Designing an antibody Fv against a DUF465 protein

The target is a DUF465 domain-containing protein from Alphaproteobacteria: MIDRSEWVGGRESVLTAEEIERRLELLRVEHRDLDCAIVALSQLAQPDQLQLARLKKRKLRLRDEITMLENSLIPDIIA

The starting Fv, numbered sequentially along each chain: VH: QVQLVQSGAEVKKPGSSVKVSCKVSGGTFISDDINWVRQAPGQGLEWMGRIFLFIFMANYAQKFQGRVTITADESTSTAYMELSSLRSEDTAVYYCARDHVDEPDDIWGQGTMVTVSS VL: DIQMTQSPSSLSASVGDRVTITCQASQDEDSIYNWYQHKPGKAPNLLISDAYVRITGVPSRFSGSGSGTHFTFTISSLQPEDIATYYCQHEESNYWSTFGQGTKLEIK

Predicted complex (target, then binder):
């Protein structure tokens, strides 16, 4: 069993660049679709505030995952 | 009914390491984030870091960068937080918490007391 | 990166009083602000999500409001079981999370 986080400590990421790009595409589509859904749902006469709060949290998570994956593809020249 | 069950209390000497476990039961492991938060006696809540299970990557609060490692074992549905080079000020209750995927609220483990003394 | 300033750091009030706690962020970014209740010996308990959304099962006396960088948490009629420390939390778009320093609430 390989612990992916421990692997980073002494080795490169367990995901190949091709695998990262595939996950990025999935996350980007999902983020955009969710953004559109939140706008539409917020415009209902009586929006479900618990649903909107859940969706906004998920949108934030997707953005964070996208950022982490994007950074993993770029050499650390900003550090 | 998702539950987070943490490992038991530990007493450690300065300079050593501690590894606290957080087992996720009753739900889907890989679709969630696991956060680690601690509280030292008389202090507030302090976020330590988070692992994103879908991408298997973690990030850490700047204060703990270099001393904390957050990992996960998919086969046992367990996340781990390891804190190295322990000092007396690391005496605290350590919590894992699952970030919300299906509900707006979150789920917290019961806490693990780690005492660092000579 | 974002600093959270929570006030007051402690508060003493009587049963039935209206209690107000504030939290101010250093930046106005695409973020989510939450409010937690923390009692000794127990895990923190999420009460308010996204500034004003009360979590299912949380009594209606608890509420939140605010926008931008200024957020307010209110207990409309303080009850004895509300003795706790309350924290604002910021979830920011760079996968960071930050808690305010907390407000210890006591009954006088």

All structures here are modeled, so every effect on binding is a prediction rather than a measurement.

1. What does VH F56G + VL E92K do to the starting design, our first template? It performs about the same in silico, and the template stays. Neither Phe56 in CDR-H2 nor the glycine replacing it holds a steady contact. In CDR-L3, both Glu92 and Lys92 only graze target Leu60 and Asp64, which may explain why reversing the charge matters so little.

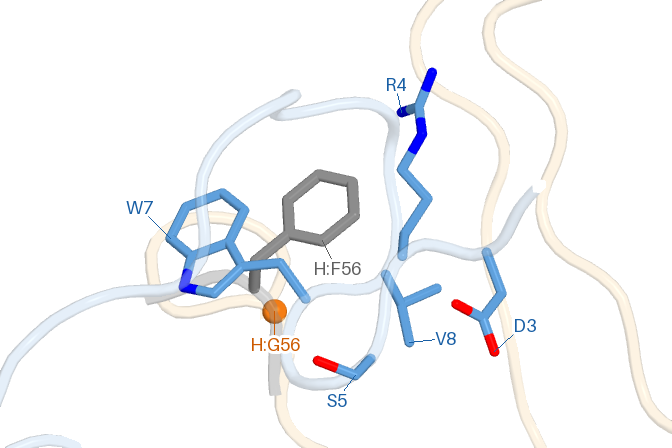
VH F56G near target Trp7 and Val8, with the old side chain gray, the new one orange and target residues blue. Dashes in these pictures mark polar contacts in a single prediction; some don't hold up in repeat predictions, and the text doesn't count them.

2. How does VH D33S + VL Y95L fare? It is inferior by the score. Asp33 in CDR-H1 forms a salt bridge with target Arg61, which neutral serine scarcely reaches. Tyr95 in CDR-L3 lies against target Asp64, Thr67 and Met68, while leucine loses that surface. New contacts from VH Asp32 and Met57 apparently cannot make up the difference.

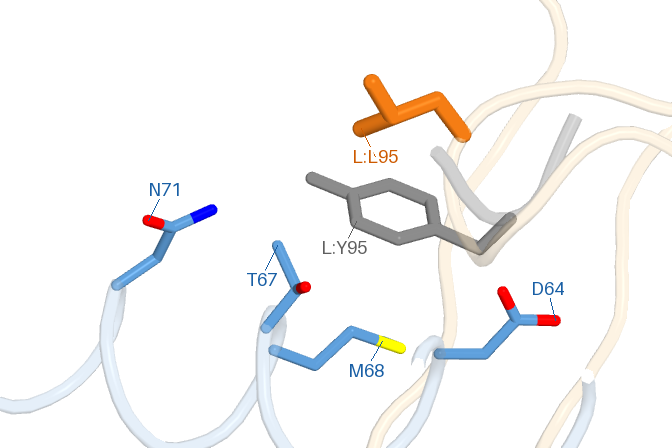
VL Y95L with target Asp64, Thr67 and Met68.

3. What happens with VH F52Y + F54L, both in CDR-H2? The pair is predicted to stabilize the complex and becomes the template. Tyr52 keeps the ring's contacts with target Asp64, Glu65 and Met68 and adds a hydrogen bond to Asp64, as a hydroxyl beside a carboxylate can. Phe54 rested against target Arg23 and Leu27, whereas Leu54 meets Glu65 and makes a backbone hydrogen bond to Arg23. The tyrosine's bond is a plausible cause, but the changes arrive together.

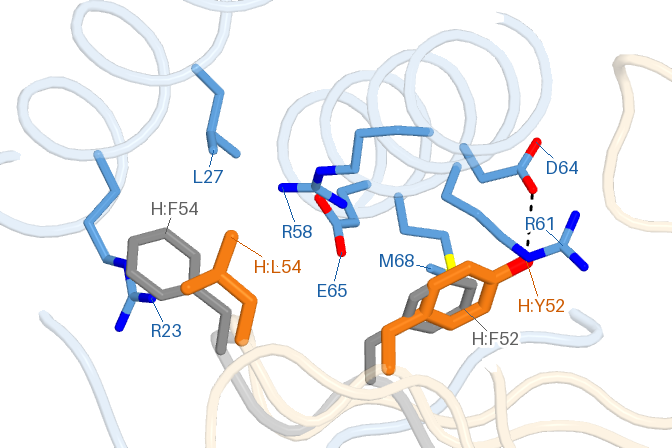
VH F52Y + F54L with target Arg23, Leu27, Asp64, Glu65 and Met68.

4. And VH R50N + I55D, in the same loop? This variant underperforms badly in silico, and no reliable binding arrangement emerges. In the template, Arg50 forms a salt bridge with target Asp64, and Ile55 nestles among target Glu65, Met68 and Leu69. Asparagine removes the positive charge, while aspartate would put an acid on a largely oily patch beside another acid. Either could be costly.

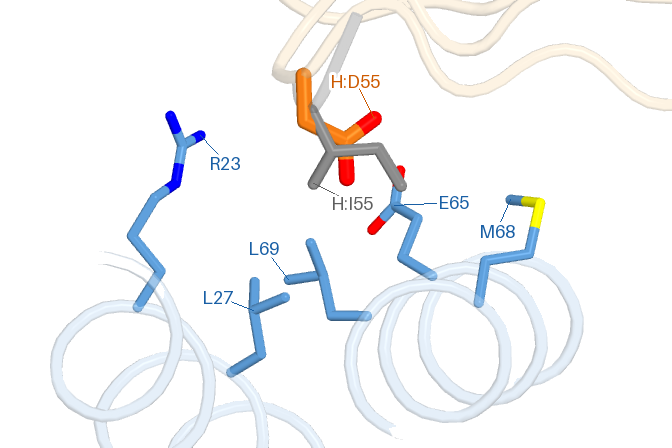
VH I55D, laid onto the template's pose, with target Glu65, Met68 and Leu69.

5. Where does VH Y52R + VL I32F lead? It is far inferior by the score, and its placement is too uncertain to read contacts from. Arginine might seem a natural partner for target Asp64 and Glu65, but it sacrifices the ring that also covers Met68. In CDR-L1, Ile32 fits against target Lys56, Lys57 and Leu60, where a rigid phenyl group may be too bulky.

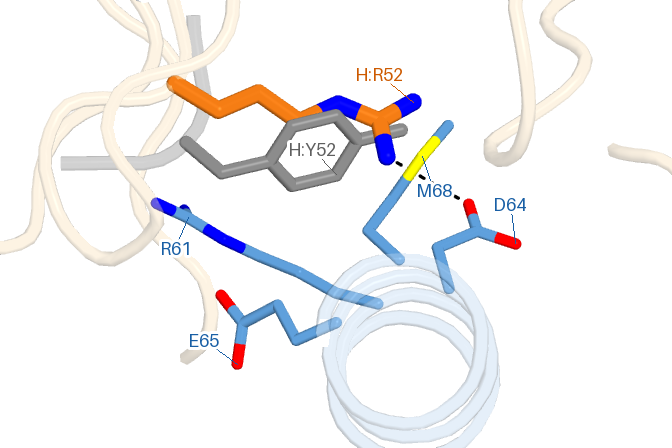
VH Y52R with target Arg61, Asp64, Glu65 and Met68.

6. What about VL I32M + Y33F, in CDR-L1? It outperforms the template in silico and takes its place. Met32 touches the same target residues as isoleucine, Lys56, Lys57 and Leu60, and its flexible chain may fit the leucine and the lysines' hydrocarbon stems better. Position 33 has no steady contact with either ring. VL Tyr52 also settles against target Gln49, but the contacts do not establish which change helps.

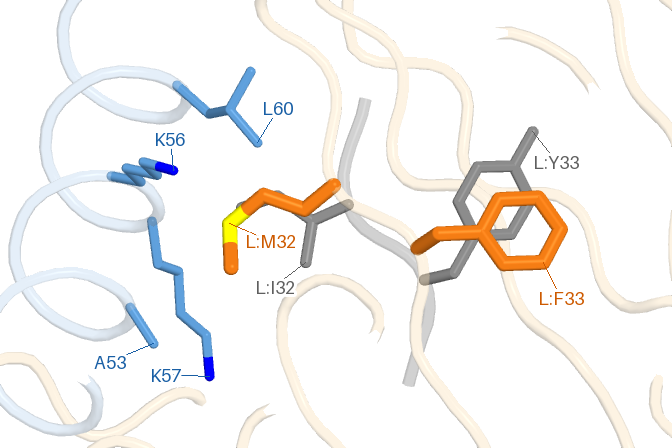
VL I32M + Y33F with target Ala53, Lys56, Lys57 and Leu60.

7. Does VH S31D + H100R matter? The predicted stability is essentially unchanged, so the template stays. These CDR-H1 and CDR-H3 positions make no lasting target contact before or after. Elsewhere, VL Glu91 gains a salt bridge to target Lys57, and VH Phe56 leaves target Val8.

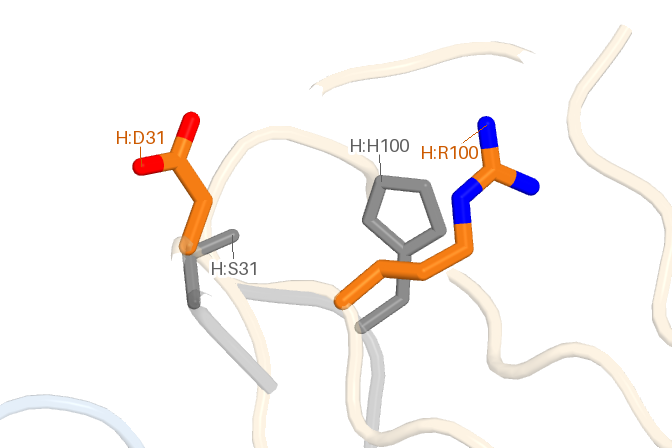
VH H100R + S31D, with no target residue close enough to draw.

8. How does VH F56R + VL R54L compare? It ties with the template by the score and is not kept. Phe56 in this template leans on target Val8, which arginine only brushes. In CDR-L2, Arg54 and Leu54 alike skim target Leu50. The salt bridge from VH Glu74 to target Arg11 also disappears, suggesting that these contacts near the target's N-terminus are dispensable.

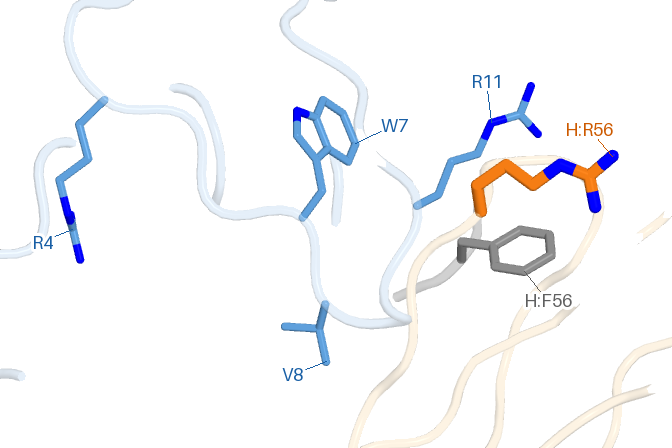
VH F56R with target Arg4, Trp7, Val8 and Arg11.

9. What comes of VL D30N + R54F? The pair is predicted to destabilize the complex. Asp30 in CDR-L1 lies against target Arg63 and forms a salt bridge with it. Asparagine, similar in shape but uncharged, loses both and just grazes target Leu60. Position 54 remains marginal, so the missing charge is the likelier cause.

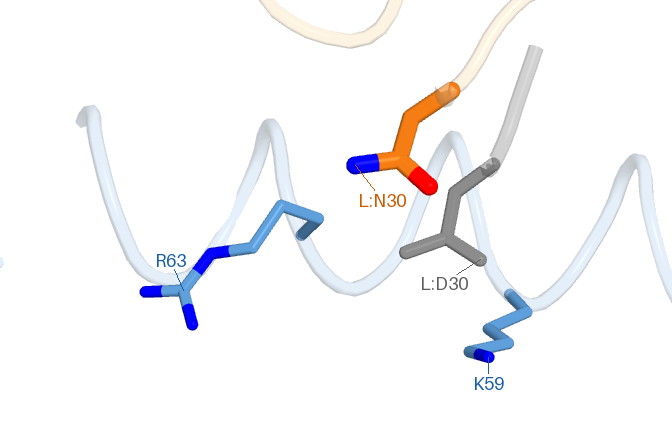
VL D30N with target Lys59 and Arg63.

10. What is the effect of VL S49F + S93F? The variant underperforms in silico. Both serines had only glancing contacts. Framework Phe49 now presses against target Ala53 and Lys57, and Phe93 in CDR-L3 against target Arg63. However, VH Arg50 loses target Arg61 and Asp64, and VH Asp99 loses target Lys57. The added bulk seems to displace more useful interactions.

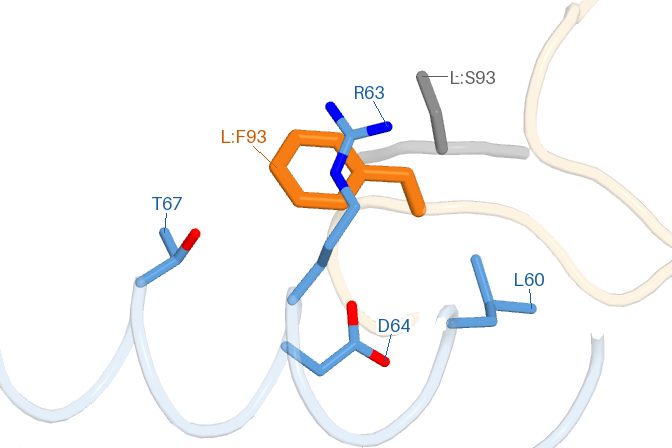
VL S93F with target Leu60, Arg63, Asp64 and Thr67.

11. How does CDR-H2 respond to VH L54F + F56Y? The result is a draw in silico, leaving the template in place. Restored Phe54 trades target Glu65 for Leu27 and a backbone hydrogen bond to Arg23, while Tyr56 trades target Val8 for Trp7. This hints that Tyr52, rather than Leu54, supplied the gain in variant 3.

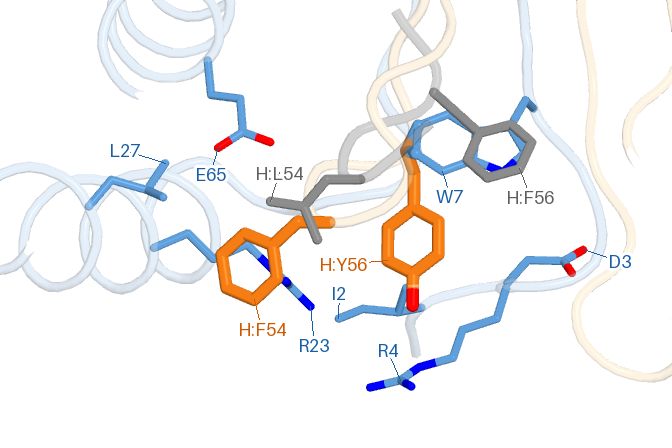
VH F56Y + L54F with target Trp7, Arg23, Leu27 and Glu65.

12. What does VH D99Q + D105Y do in CDR-H3? It is predicted to destabilize the complex severely. Gln99 still touches target Lys57 but cannot keep the aspartate's salt bridge to Arg61. Position 105 stays out of steady contact, though it could influence the loop's shape. VH Arg50 and Glu74 lose their salt bridges too, so the disruption appears to spread.

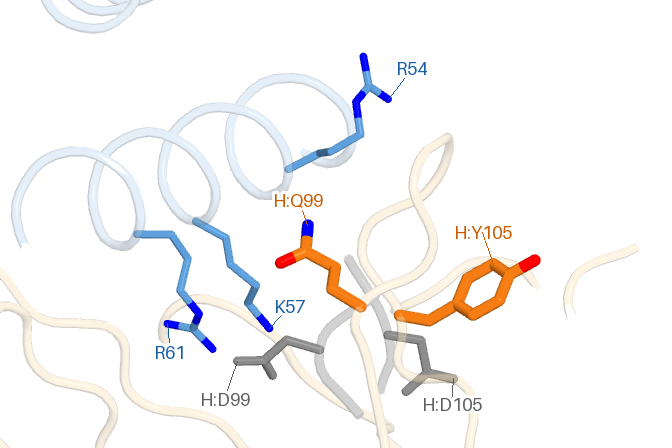
VH D99Q + D105Y with target Arg54, Lys57 and Arg61.

13. And VH L53I + VL R54P? This one is inferior by the score. VH position 53 has no steady contact either way, and VL position 54 still only skims target Leu50. The contacts do not explain the result, although proline or a branched isoleucine could constrain these CDR2 loops.

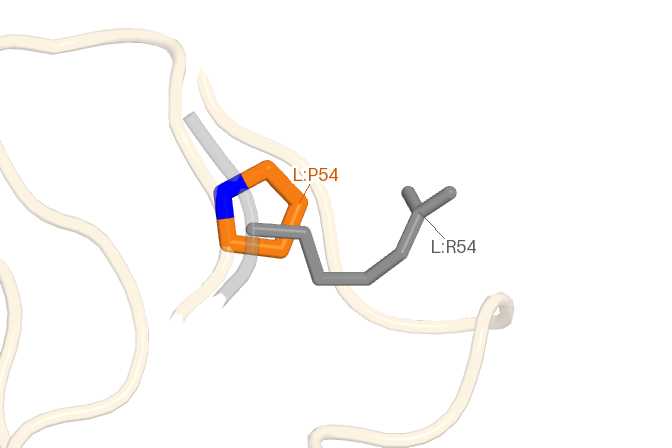
VL R54P, with no target residue close enough to draw.

14. How does VH R50Q + VL Y52Q turn out? It underperforms the template in silico. Neither glutamine engages the target steadily. VH position 50 loses its salt bridge to target Asp64, and VL position 52, in CDR-L2, loses its hydrogen bond and ring contact with target Gln49. Arg50 sits near the like-charged target Arg61, but relieving that repulsion apparently does not cover these losses.

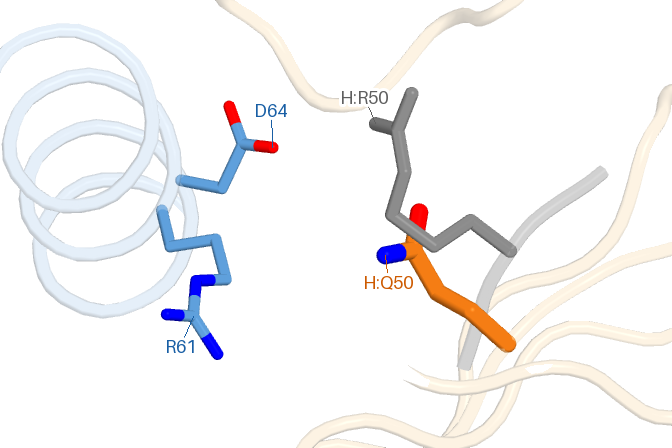
VH R50Q with target Arg61 and Asp64.

15. What follows from VH R50H + VL E91D? A large destabilization is predicted. Histidine, shorter and mostly neutral, gives up the bridge to target Asp64. In CDR-L3, Asp91 keeps the charge but seems too short to preserve Glu91's bridge to target Arg61. VH Asp33 and Asp99 lose their bridges to Arg61 as well, and several new backbone hydrogen bonds do not appear to compensate.

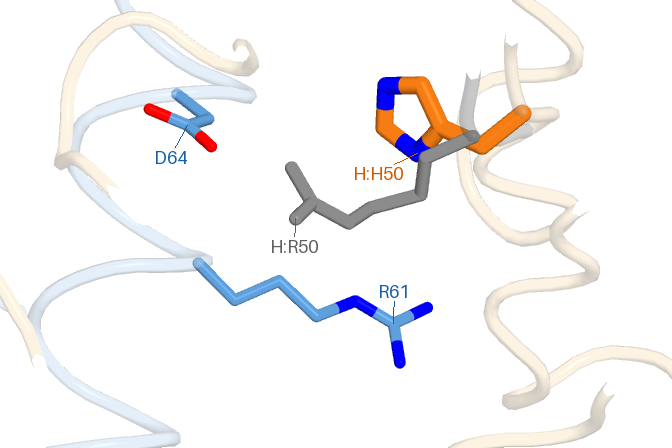
VH R50H with target Arg61 and Asp64.

16. Where does VH F56V + VL D50E land? Its score is inferior to the template's. Val56 meets target Arg4 instead of Val8. Glu50 in CDR-L2 retains the salt bridge to target Lys56, but the binder shifts and VL Met32 loses that lysine. Since VH position 56 accepted other residues, the longer acid may be responsible, though it is not tested alone.

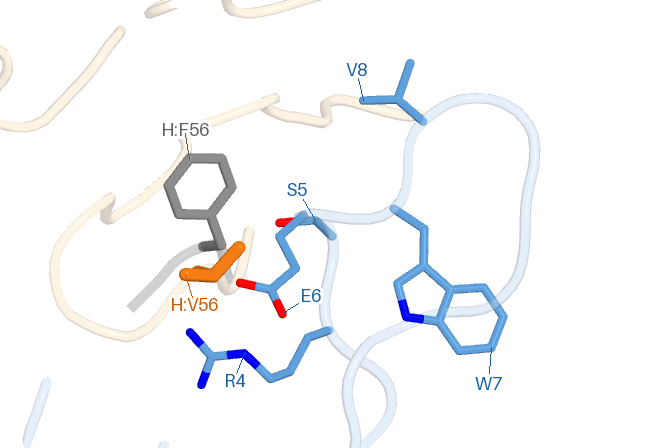
VH F56V with target Arg4, Trp7 and Val8.

The best design is variant 6, which carries VH F52Y + F54L and VL I32M + Y33F. It outperforms the start in silico, with a moderately confident interface: VH: QVQLVQSGAEVKKPGSSVKVSCKVSGGTFISDDINWVRQAPGQGLEWMGRIYLLIFMANYAQKFQGRVTITADESTSTAYMELSSLRSEDTAVYYCARDHVDEPDDIWGQGTMVTVSS VL: DIQMTQSPSSLSASVGDRVTITCQASQDEDSMFNWYQHKPGKAPNLLISDAYVRITGVPSRFSGSGSGTHFTFTISSLQPEDIATYYCQHEESNYWSTFGQGTKLEIK

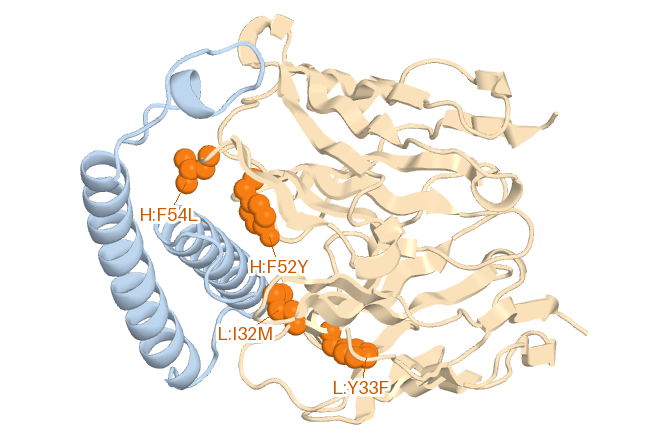
The final complex, with the target pale blue, the binder pale orange and side chains that differ from the start as orange spheres.

The predictions favor a binder that matches the charges along the target's helix from Lys56 to Leu69. They favor acids at VH Asp33, VH Asp99 and VL Glu91 around target Arg61, at VL Asp30 for Arg63, and at VL Asp50 for Lys56. Target Asp64 is best served by VH Arg50 and the hydroxyl of VH Tyr52, with VL Tyr95 alongside.

Between the charges, the models prefer hydrophobic side chains: VH Ile55 by target Met68 and Leu69, and flexible VL Met32 by target Leu60. VL Tyr52 supplies a ring and a hydrogen bond at target Gln49. VH positions 31, 54, 56 and 100 and VL position 92 look more tolerant.

Because every change was tested in a pair, individual assignments remain inferences. The predictions argue against neutralizing the salt bridges, changing the length of their acids, putting charge at VH 52 or 55, adding bulky rings at VL 32, 49 or 93, and placing proline at VL 54.